# Design review: a minibinder for a CARD domain-containing protein

The target is a CARD domain-containing protein from Amphimedon queenslandica.

Target sequence: NPKDILRTHSDKLVHAISVNLYNVTDALYAKELIPQQTKDEVHVQGVADNKKASNLVYVLEGQLESSLNPEQYLIDICHVLINQQHRTLTDIATSILHQLGECVCVYIISDQYSHYISIH

Starting binder sequence: QISPEILEFARKQGSKMYDFRDDFIEEAEKTSESEEEAEEKIDRVYDIYLELLGKFKTKVKEALENGASDEEIEQLITDFFQDFFEEVQQ

Computed backbone of the complex, before any changes:
């Protein structure tokens, strides 16, 4: 169950995201995984980064709940996290992918094929 | 296109690696004299994983640019997992 899987990791995810908050937020927005309002709220001054990270994860949980394909949505989030090249984010994303029965190598191969085809 | 057999092979190998990770964490926590010692052991495994994953991405990119066959991609997958298990055991 993607919702339960994300909830299991949410505390760790809040802490890990807060260290790299703006890059993660911008990457999620670029992949259309969060609305612009959420991106704008993260960039507001005067709010602690861990509070912003907590709100971001809350938004991810809500988006997952309303998604037509929750499994794919969660996979897409994991790919954004892995692309940050940050140890803790990659560990969390890898654990989520494993619980979904997926492998990061499959994503990497598919991503490289898509990039190669678009160039040629 | 990547054959379904290669994707399934990768998923099976990934599952074995993830199961090893879970077993390794459990053993490290059980056998270490402190949480700090356990964390060091676990961190080393993740460092190996991240390093090899980065190399894998580069190798796949270069292989595709050079017109690699499906068999060559499967060998890169095999090499990634073999290298991981070999390095973790050192």
């Amino acid at each position: 169950n993607p919702k339960d899987i994300l909830r299991t990791h949410s505390d760790k995810l809040v802490h890990a995201i807060s260290v790299n908050l703006y890059n993660v937020t911008d990457a999620l927005y670029a992949k259309e995984l969060i609305p612009q309002q959420t991106k704008d709220e993260v960039h507001v001054q005067g709010v602690a980064d861990n509070k912003k990270a907590s709100n971001l994860v809350y938004v991810l949980e809500g988006q997952l709940e309303s998604s037509l394909n929750p499994e794919q949505y969660l996979i897409d989030i994991c790919h954004v996290l892995i692309n940050q090249q940050h140890r803790t984010l990659t560990d969390i994303a890898t654990s989520i992918l494993h619980q979904l029965g997926e492998c990061v190598c499959v994503y990497i191969i598919s991503d490289q094929y898509s990039h190669y085809i678009s160039i040629h | 296109q990547i054959s379904p057999e290669i994707l399934e092979f990768a998923r099976k190998q990934g599952s074995k690696m993830y199961d090893f990770r879970d077993d390794f964490i459990e053993e490290a926590e059980k056998t270490s004299e402190s949480e700090e010692e356990a964390e060091e052991k676990i961190d080393r495994v993740y460092d190996i994983y991240l390093e090899l994953l980065g190399k894998f991405k580069t190798k796949v990119k270069e292989a595709l640019e050079n017109g690699a066959s499906d068999e060559e991609i499967e060998q890169l997958i095999t090499d990634f997992f073999q290298d991981f298990f070999e390095e973790v055991q050192q």

All structures and binding effects here come from computational prediction, so they are plausible estimates and not measurements.

## The binder's second helix and N-terminal region

The first candidate changes Val45 to Met in the binder's second helix, and predicted binding is greatly improved. Neither side chain holds a steady contact with the target, and binder Ile73 even loses its contact with target Ile109. The contacts do not explain the gain, though methionine might pack better within the binder. This candidate becomes the reference, and Met45 carries forward.

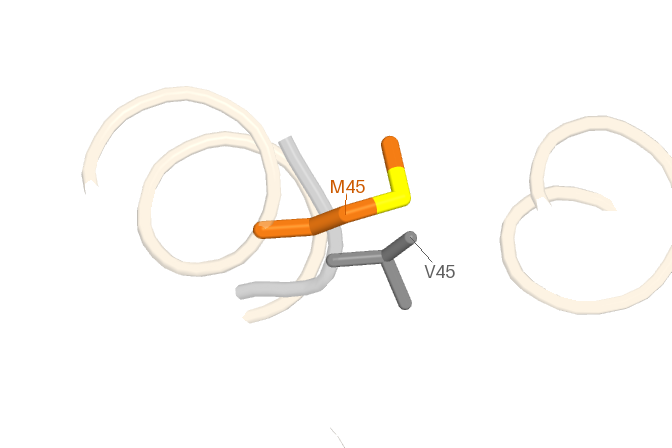
Val45 to Met, with the old side chain in gray and the new in orange; target residues, blue in these close-ups, are too distant to appear here. Only one of the repeated predictions is pictured each time, with dashes for its possible hydrogen bonds; some don't hold up in repeat predictions, and the text doesn't count them.

Combining Ile2 to Phe, Asp19 to Glu and Arg21 to Tyr makes predicted affinity fall sharply. In the N-terminal loop, Phe2 keeps the isoleucine's contacts with target Ile109 and Tyr113 and adds Ser110. On the first helix, Glu19 gives up a faint contact with target His98. Tyr21 only grazes target Thr94, whereas arginine lies against it, forms a salt bridge with Asp91 and hydrogen bonds to Ser95. Binder Tyr46 also loses its hydrogen bond to target Asp91. The broken polar network is a likely cause, but no replacement is isolated.

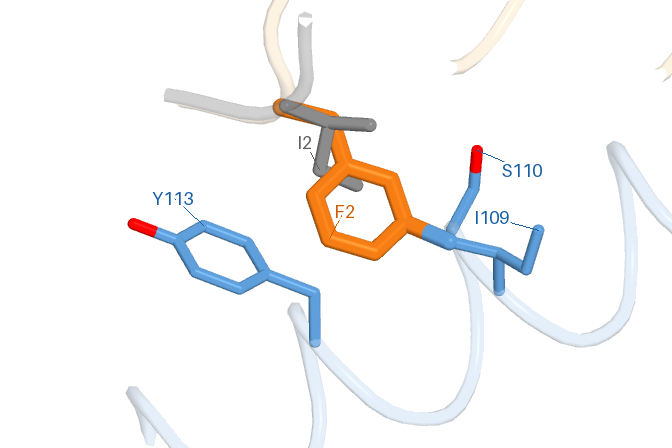
Ile2 to Phe, beside target Ile109, Ser110 and Tyr113.

A candidate with Ile2 to Met, Tyr18 to His and Val60 to Thr is predicted to weaken binding severely. It yields no reliable complex, so its contacts are unknown. In the reference, Tyr18 on the first helix rests on target Thr94 and His98 and hydrogen bonds to the Glu102 backbone, while Ile2 and Val60 both cover target Ile109. A shorter ring and a more polar side chain could each be costly, but their effects cannot be separated.

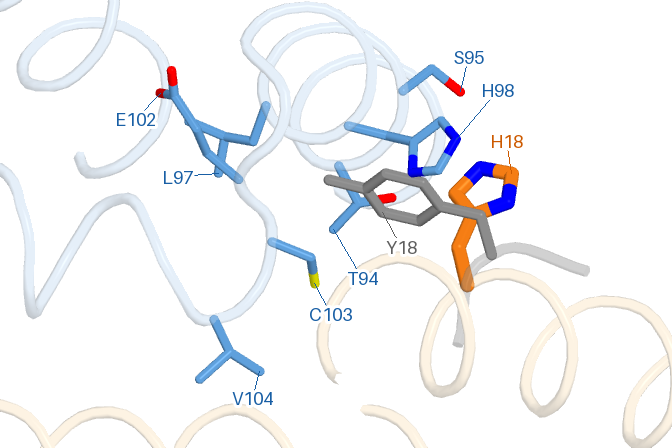
Tyr18 to His, with target residues including Thr94, His98 and Glu102.

On its own, Tyr18 to Gln reduces predicted binding. Glutamine still touches target His98 and finds a hydrogen bond to Ser95, but loses the Thr94 contact and the bond to the Glu102 backbone. The site seems to suit tyrosine's pairing of a broad ring with a far-reaching hydroxyl. The reference keeps Tyr18.

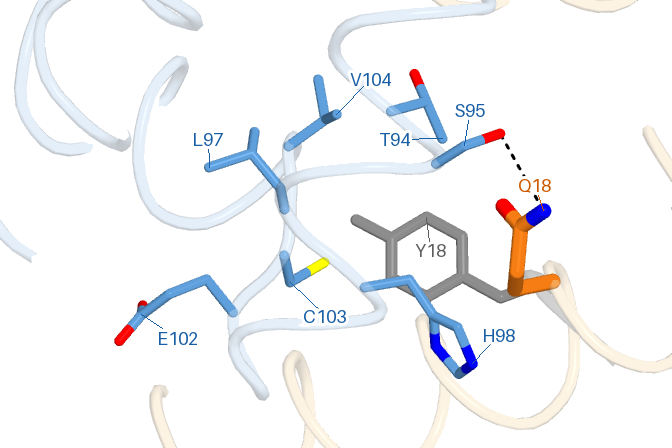
Tyr18 to Gln, near target Thr94, Ser95, His98 and Glu102.

## The surface around target Cys105

Changing Phe56 to Tyr in the second helix has a strongly negative predicted effect. Phenylalanine sits against target Cys105, Ile108 and Ile109, and tyrosine retains only Ile108. Further along, binder Lys57 and Val60 lose target Gln112, and binder Leu64 loses target Tyr113. Despite new contacts elsewhere, the added hydroxyl appears to fit poorly in this nonpolar site and shift the helix.

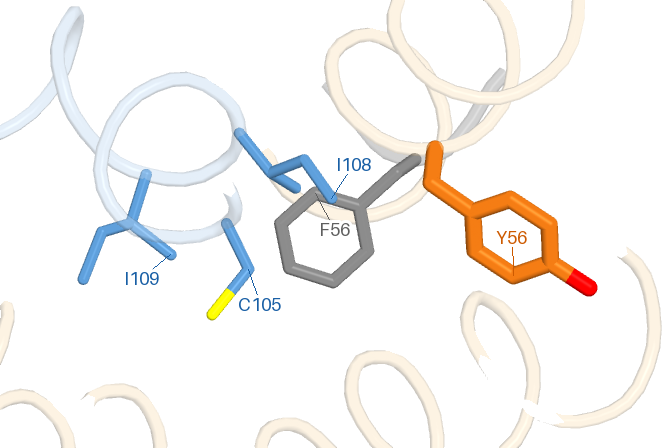
Phe56 to Tyr, against target Cys105, Ile108 and Ile109.

Ala10 to Arg, on the first helix, is expected to hurt binding badly. Alanine lies just within reach of target Cys103, Cys105 and Val106, and with arginine the complex cannot be modelled with confidence. The light contact probably marks a tight, nonpolar space with no room for a long, charged side chain.

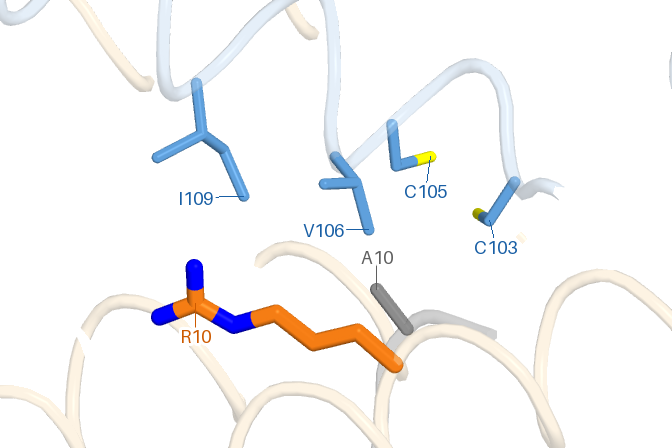
Ala10 to Arg, near target Cys103, Cys105, Val106 and Ile109.

With Ile2 to Met, Ala10 to Lys and Tyr46 to Lys together, predicted affinity drops steeply. The binder's placement is again uncertain. Lysine at position 10 may pose the same problem as arginine. However, the candidate also removes the second-helix tyrosine that lies across target Arg87, Thr90 and Asp91 and hydrogen bonds to Asp91, and it alters the loop residue facing target Ile109 and Tyr113. Any of these could contribute.

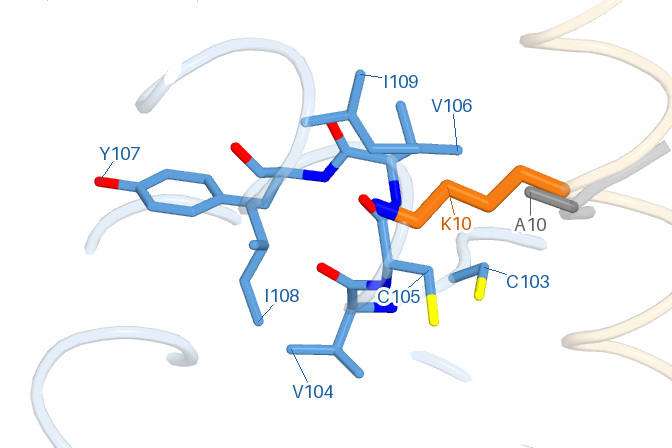
Ala10 to Lys, laid onto the reference pose, beside target Cys103 through Ile109.

## Along the second helix to target Gln85 and Asp91

Predicted binding is reduced by Leu50 to Met. Leucine touches target Gln85, and methionine keeps that contact while reaching Ile82. One turn along the second helix, though, binder Leu53 loses target Ile108. The extra reach of a flexible chain may not make up for that loss.

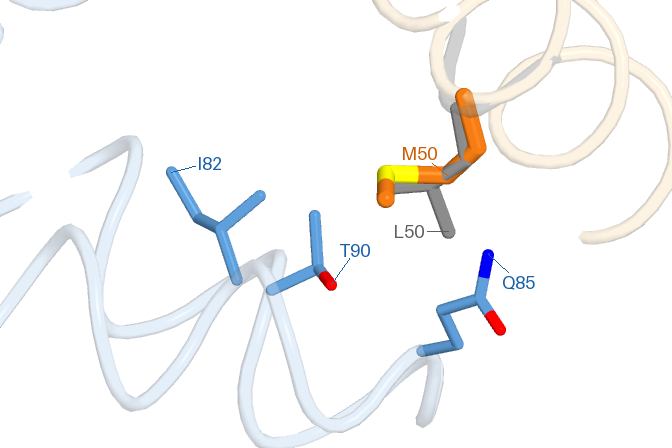
Leu50 to Met, with target Ile82, Gln85 and Thr90.

Phe56 to Leu is predicted to weaken binding substantially. Leucine only brushes target Cys105 and no longer engages Ile108 or Ile109, and binder Phe80 loses target Cys105 as well. Being hydrophobic is apparently not enough here, since the smaller, branched side chain does not span the surface that the ring covers.

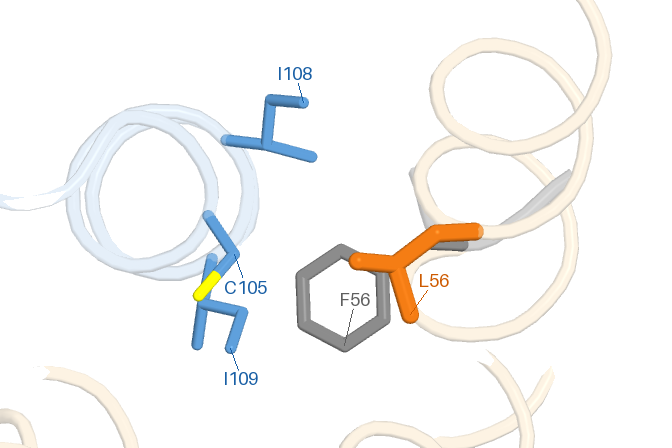
Phe56 to Leu, facing target Cys105, Ile108 and Ile109.

For Tyr46 to Gln, Phe56 to His and Phe81 to Met combined, the predicted effect is heavily negative. No dependable binding arrangement emerges. The candidate removes the tyrosine over target Arg87, Thr90 and Asp91, puts a polar ring in the hydrophobic site at position 56, and replaces the third-helix phenylalanine on target Cys103 and Cys105. Each is a plausible liability, and their shares are unknown.

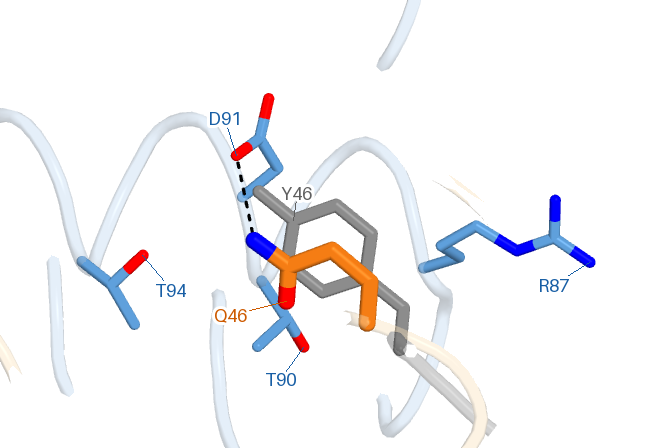
Tyr46 to Gln, with target Arg87, Thr90, Asp91 and Thr94.

Arg21 to Lys lowers predicted affinity by a wide margin. Lysine preserves the salt bridge with target Asp91, but loses the Thr94 contact and the hydrogen bond to Ser95. Charge alone therefore seems insufficient. Arginine's flat guanidinium group can serve several partners at once, which neither lysine nor the earlier tyrosine does here.

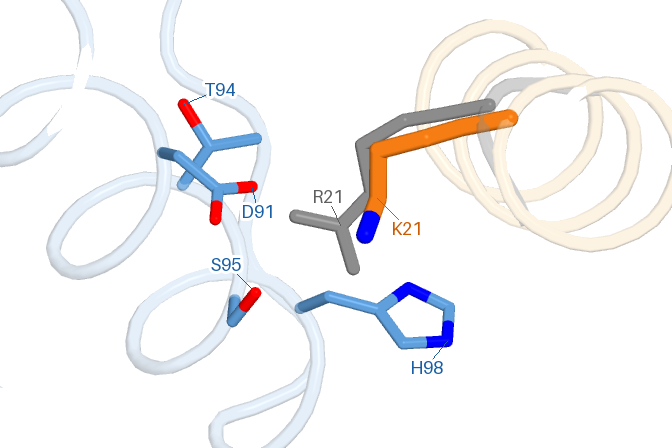
Arg21 to Lys, near target Asp91, Thr94, Ser95 and His98.

Leu50 to Phe improves predicted binding. The ring keeps leucine's contact with target Gln85 and extends onto His86 and Thr90, with no losses elsewhere. A broad, rigid face probably covers this loop and the adjoining helix better than leucine or methionine can. This candidate becomes the reference, carrying Met45 and Phe50.

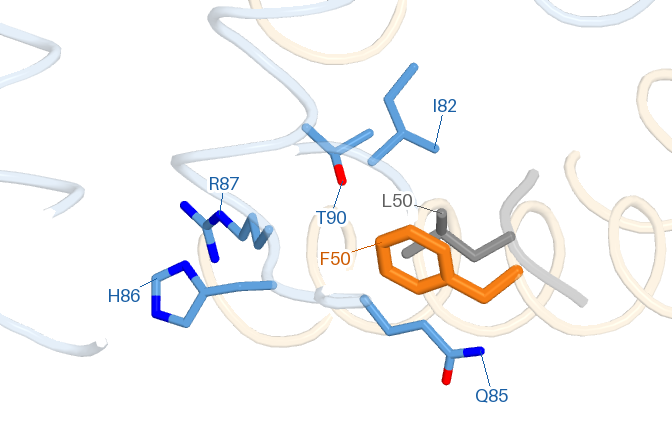
Leu50 to Phe, with target residues including Gln85, His86 and Thr90.

## The hydrophobic face at target Ile108 and Ile109

Against this reference, Phe56 to Met brings a large fall in predicted affinity. Methionine holds target Cys105 and Ile108 but misses Ile109, which binder Val60 also loses. The salt bridge from binder Glu39 to target Arg87 disappears too, and small gains elsewhere do not compensate. Together with tyrosine and leucine, this suggests that the site needs both the shape and the nonpolar edge of phenylalanine.

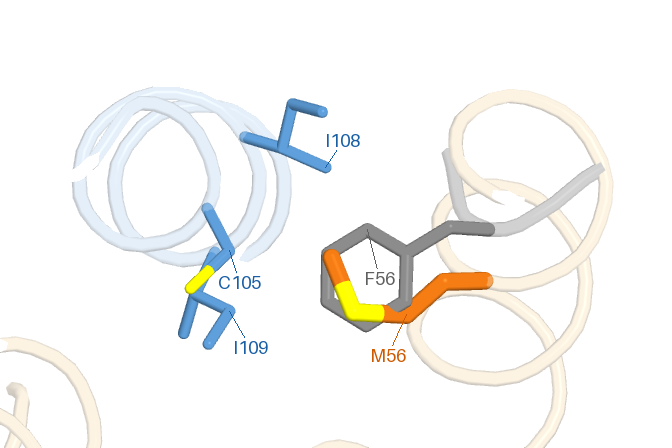
Phe56 to Met, beside target Cys105, Ile108 and Ile109.

The combination of Ile2 to Val, Ile42 to Glu and Phe56 to Met is expected to hurt binding greatly. Val2 maintains the contacts with target Ile109 and Tyr113. On the second helix, Glu42 makes only marginal contact with target Arg87, where isoleucine sits against it, and forms no salt bridge despite its opposite charge. Met56 and Val60 again miss target Ile109. Since Met56 alone is so costly, little can be concluded about the other replacements.

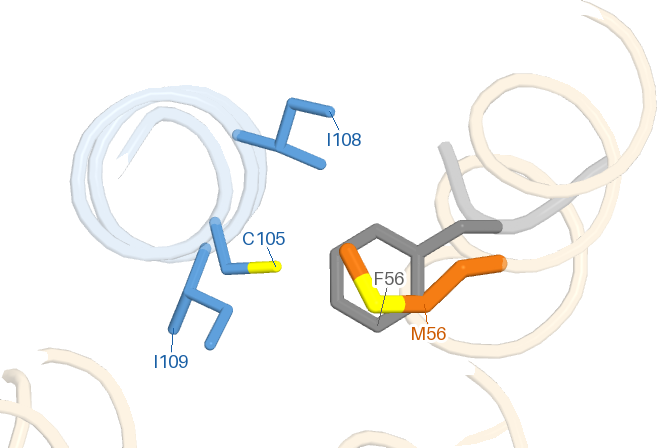
Phe56 to Met in the combined candidate, with target Cys105, Ile108 and Ile109.

On the third helix, Phe81 to Leu is predicted to weaken binding. Phenylalanine reaches target Cys105, whereas leucine has no lasting contact with the target. The likely reason is that the shorter side chain leaves part of this hydrophobic patch uncovered.

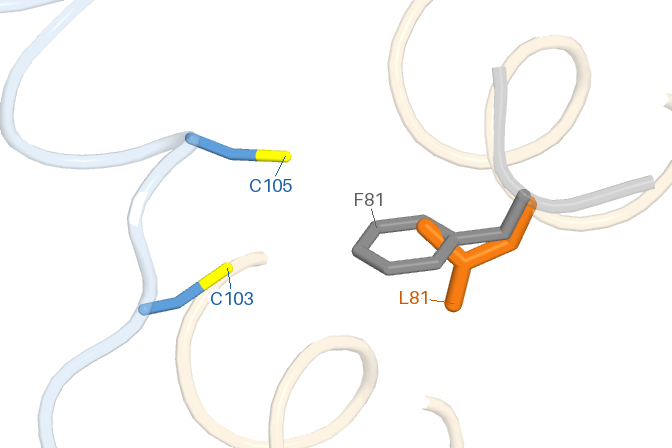
Phe81 to Leu, near target Cys103 and Cys105.

Ile77 to Val, on the same helix, leaves predicted binding essentially unchanged. Removing a methyl group loosens the contact with target Ile109, and a hydrogen bond to target Ser95 passes from binder Arg21 to Tyr18. The trim may be tolerated because other binder residues also cover target Ile109. The reference retains Ile77.

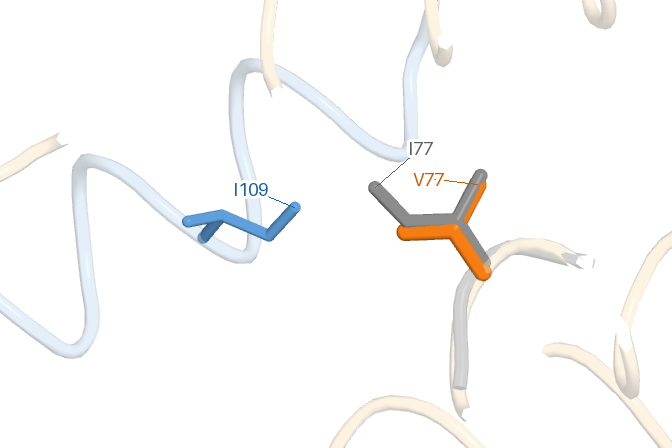
Ile77 to Val, next to target Ile109.

## The edges at target His98 and Arg87

Ile6 to Val, Ser15 to Phe and Glu39 to Asp together raise predicted affinity. Position 6 has no stable target contact before or after, and Asp39 preserves the salt bridge with target Arg87. On the first helix, serine only skims target His98, while Phe15 lies against both His98 and Gly101, whose lack of a side chain leaves room for a ring. Binder Arg11 and Arg21 also gain contacts with target Val106 and Thr94, respectively. Phe15 is the most visible change, but it is not tested alone. All three replacements enter the reference.

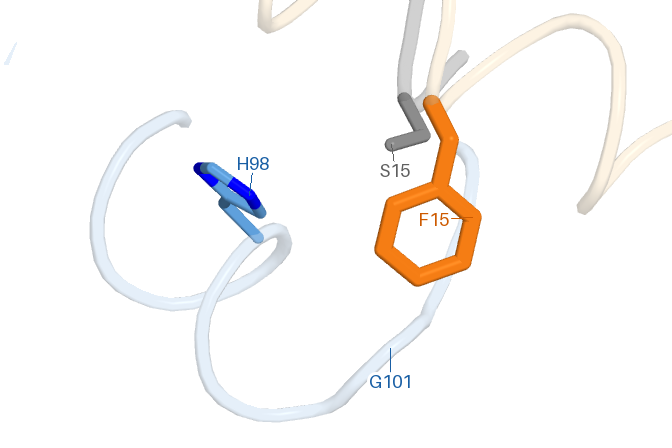
Ser15 to Phe, with target His98 and Gly101.

Ile42 to Thr sharply reduces predicted binding. Isoleucine rests against target Arg87, and the threonine candidate has no trustworthy bound structure. A nonpolar side chain may support the arginine's aliphatic stem while binder Asp39 and Asp43 pair with its charge. That would also fit the weak contact made by Glu42, although an effect on the binder's own fold is possible. Ile42 stays.

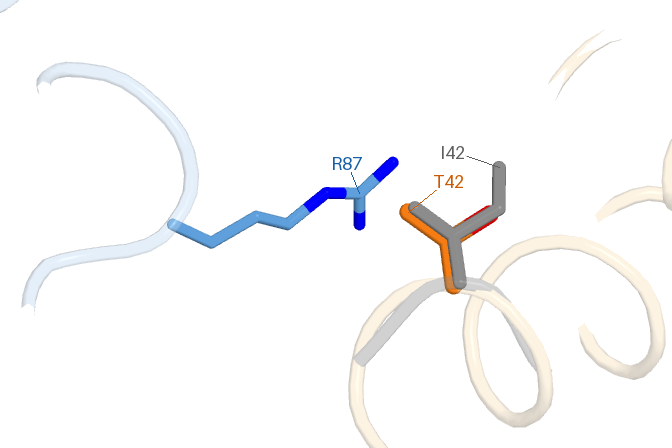
Ile42 to Thr, laid onto the reference pose, beside target Arg87.

## What the target wants from a binder

The best design carries Ile6 to Val, Ser15 to Phe, Glu39 to Asp, Val45 to Met and Leu50 to Phe. Its predicted binding is greatly improved over the start, and its interface is modelled with confidence.

Final binder sequence: QISPEVLEFARKQGFKMYDFRDDFIEEAEKTSESEEEADEKIDRMYDIYFELLGKFKTKVKEALENGASDEEIEQLITDFFQDFFEEVQQ

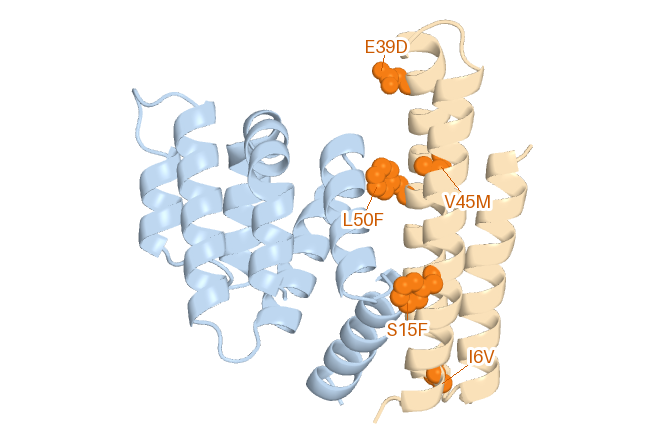
The final complex, with the target in pale blue, the binder in pale orange and the side chains that differ from the start as orange spheres.

On the target's hydrophobic face, around Cys105, Ile108 and Ile109, the predictions favor phenylalanine at binder positions 56 and 81 and a small residue at 10, with some tolerance for trimming at 77. Around target Arg87, Asp91 and Ser95, they favor Arg21 and a nonpolar Ile42. Tyr46 and the acidic residues at binder positions 39 and 43 complete that network, though none is tested alone.

Toward the edges, the predictions favor aromatic rings: Tyr18 reaching the target's Glu102 backbone, Phe50 over target Gln85, His86 and Thr90, and probably Phe15 against target His98 and Gly101. They also favor Met45, for reasons the contacts leave open. They argue against long, charged side chains at binder position 10, polar ones at 42, and seemingly conservative replacements of Phe56 or Arg21, which keep the general chemistry but lose the fit.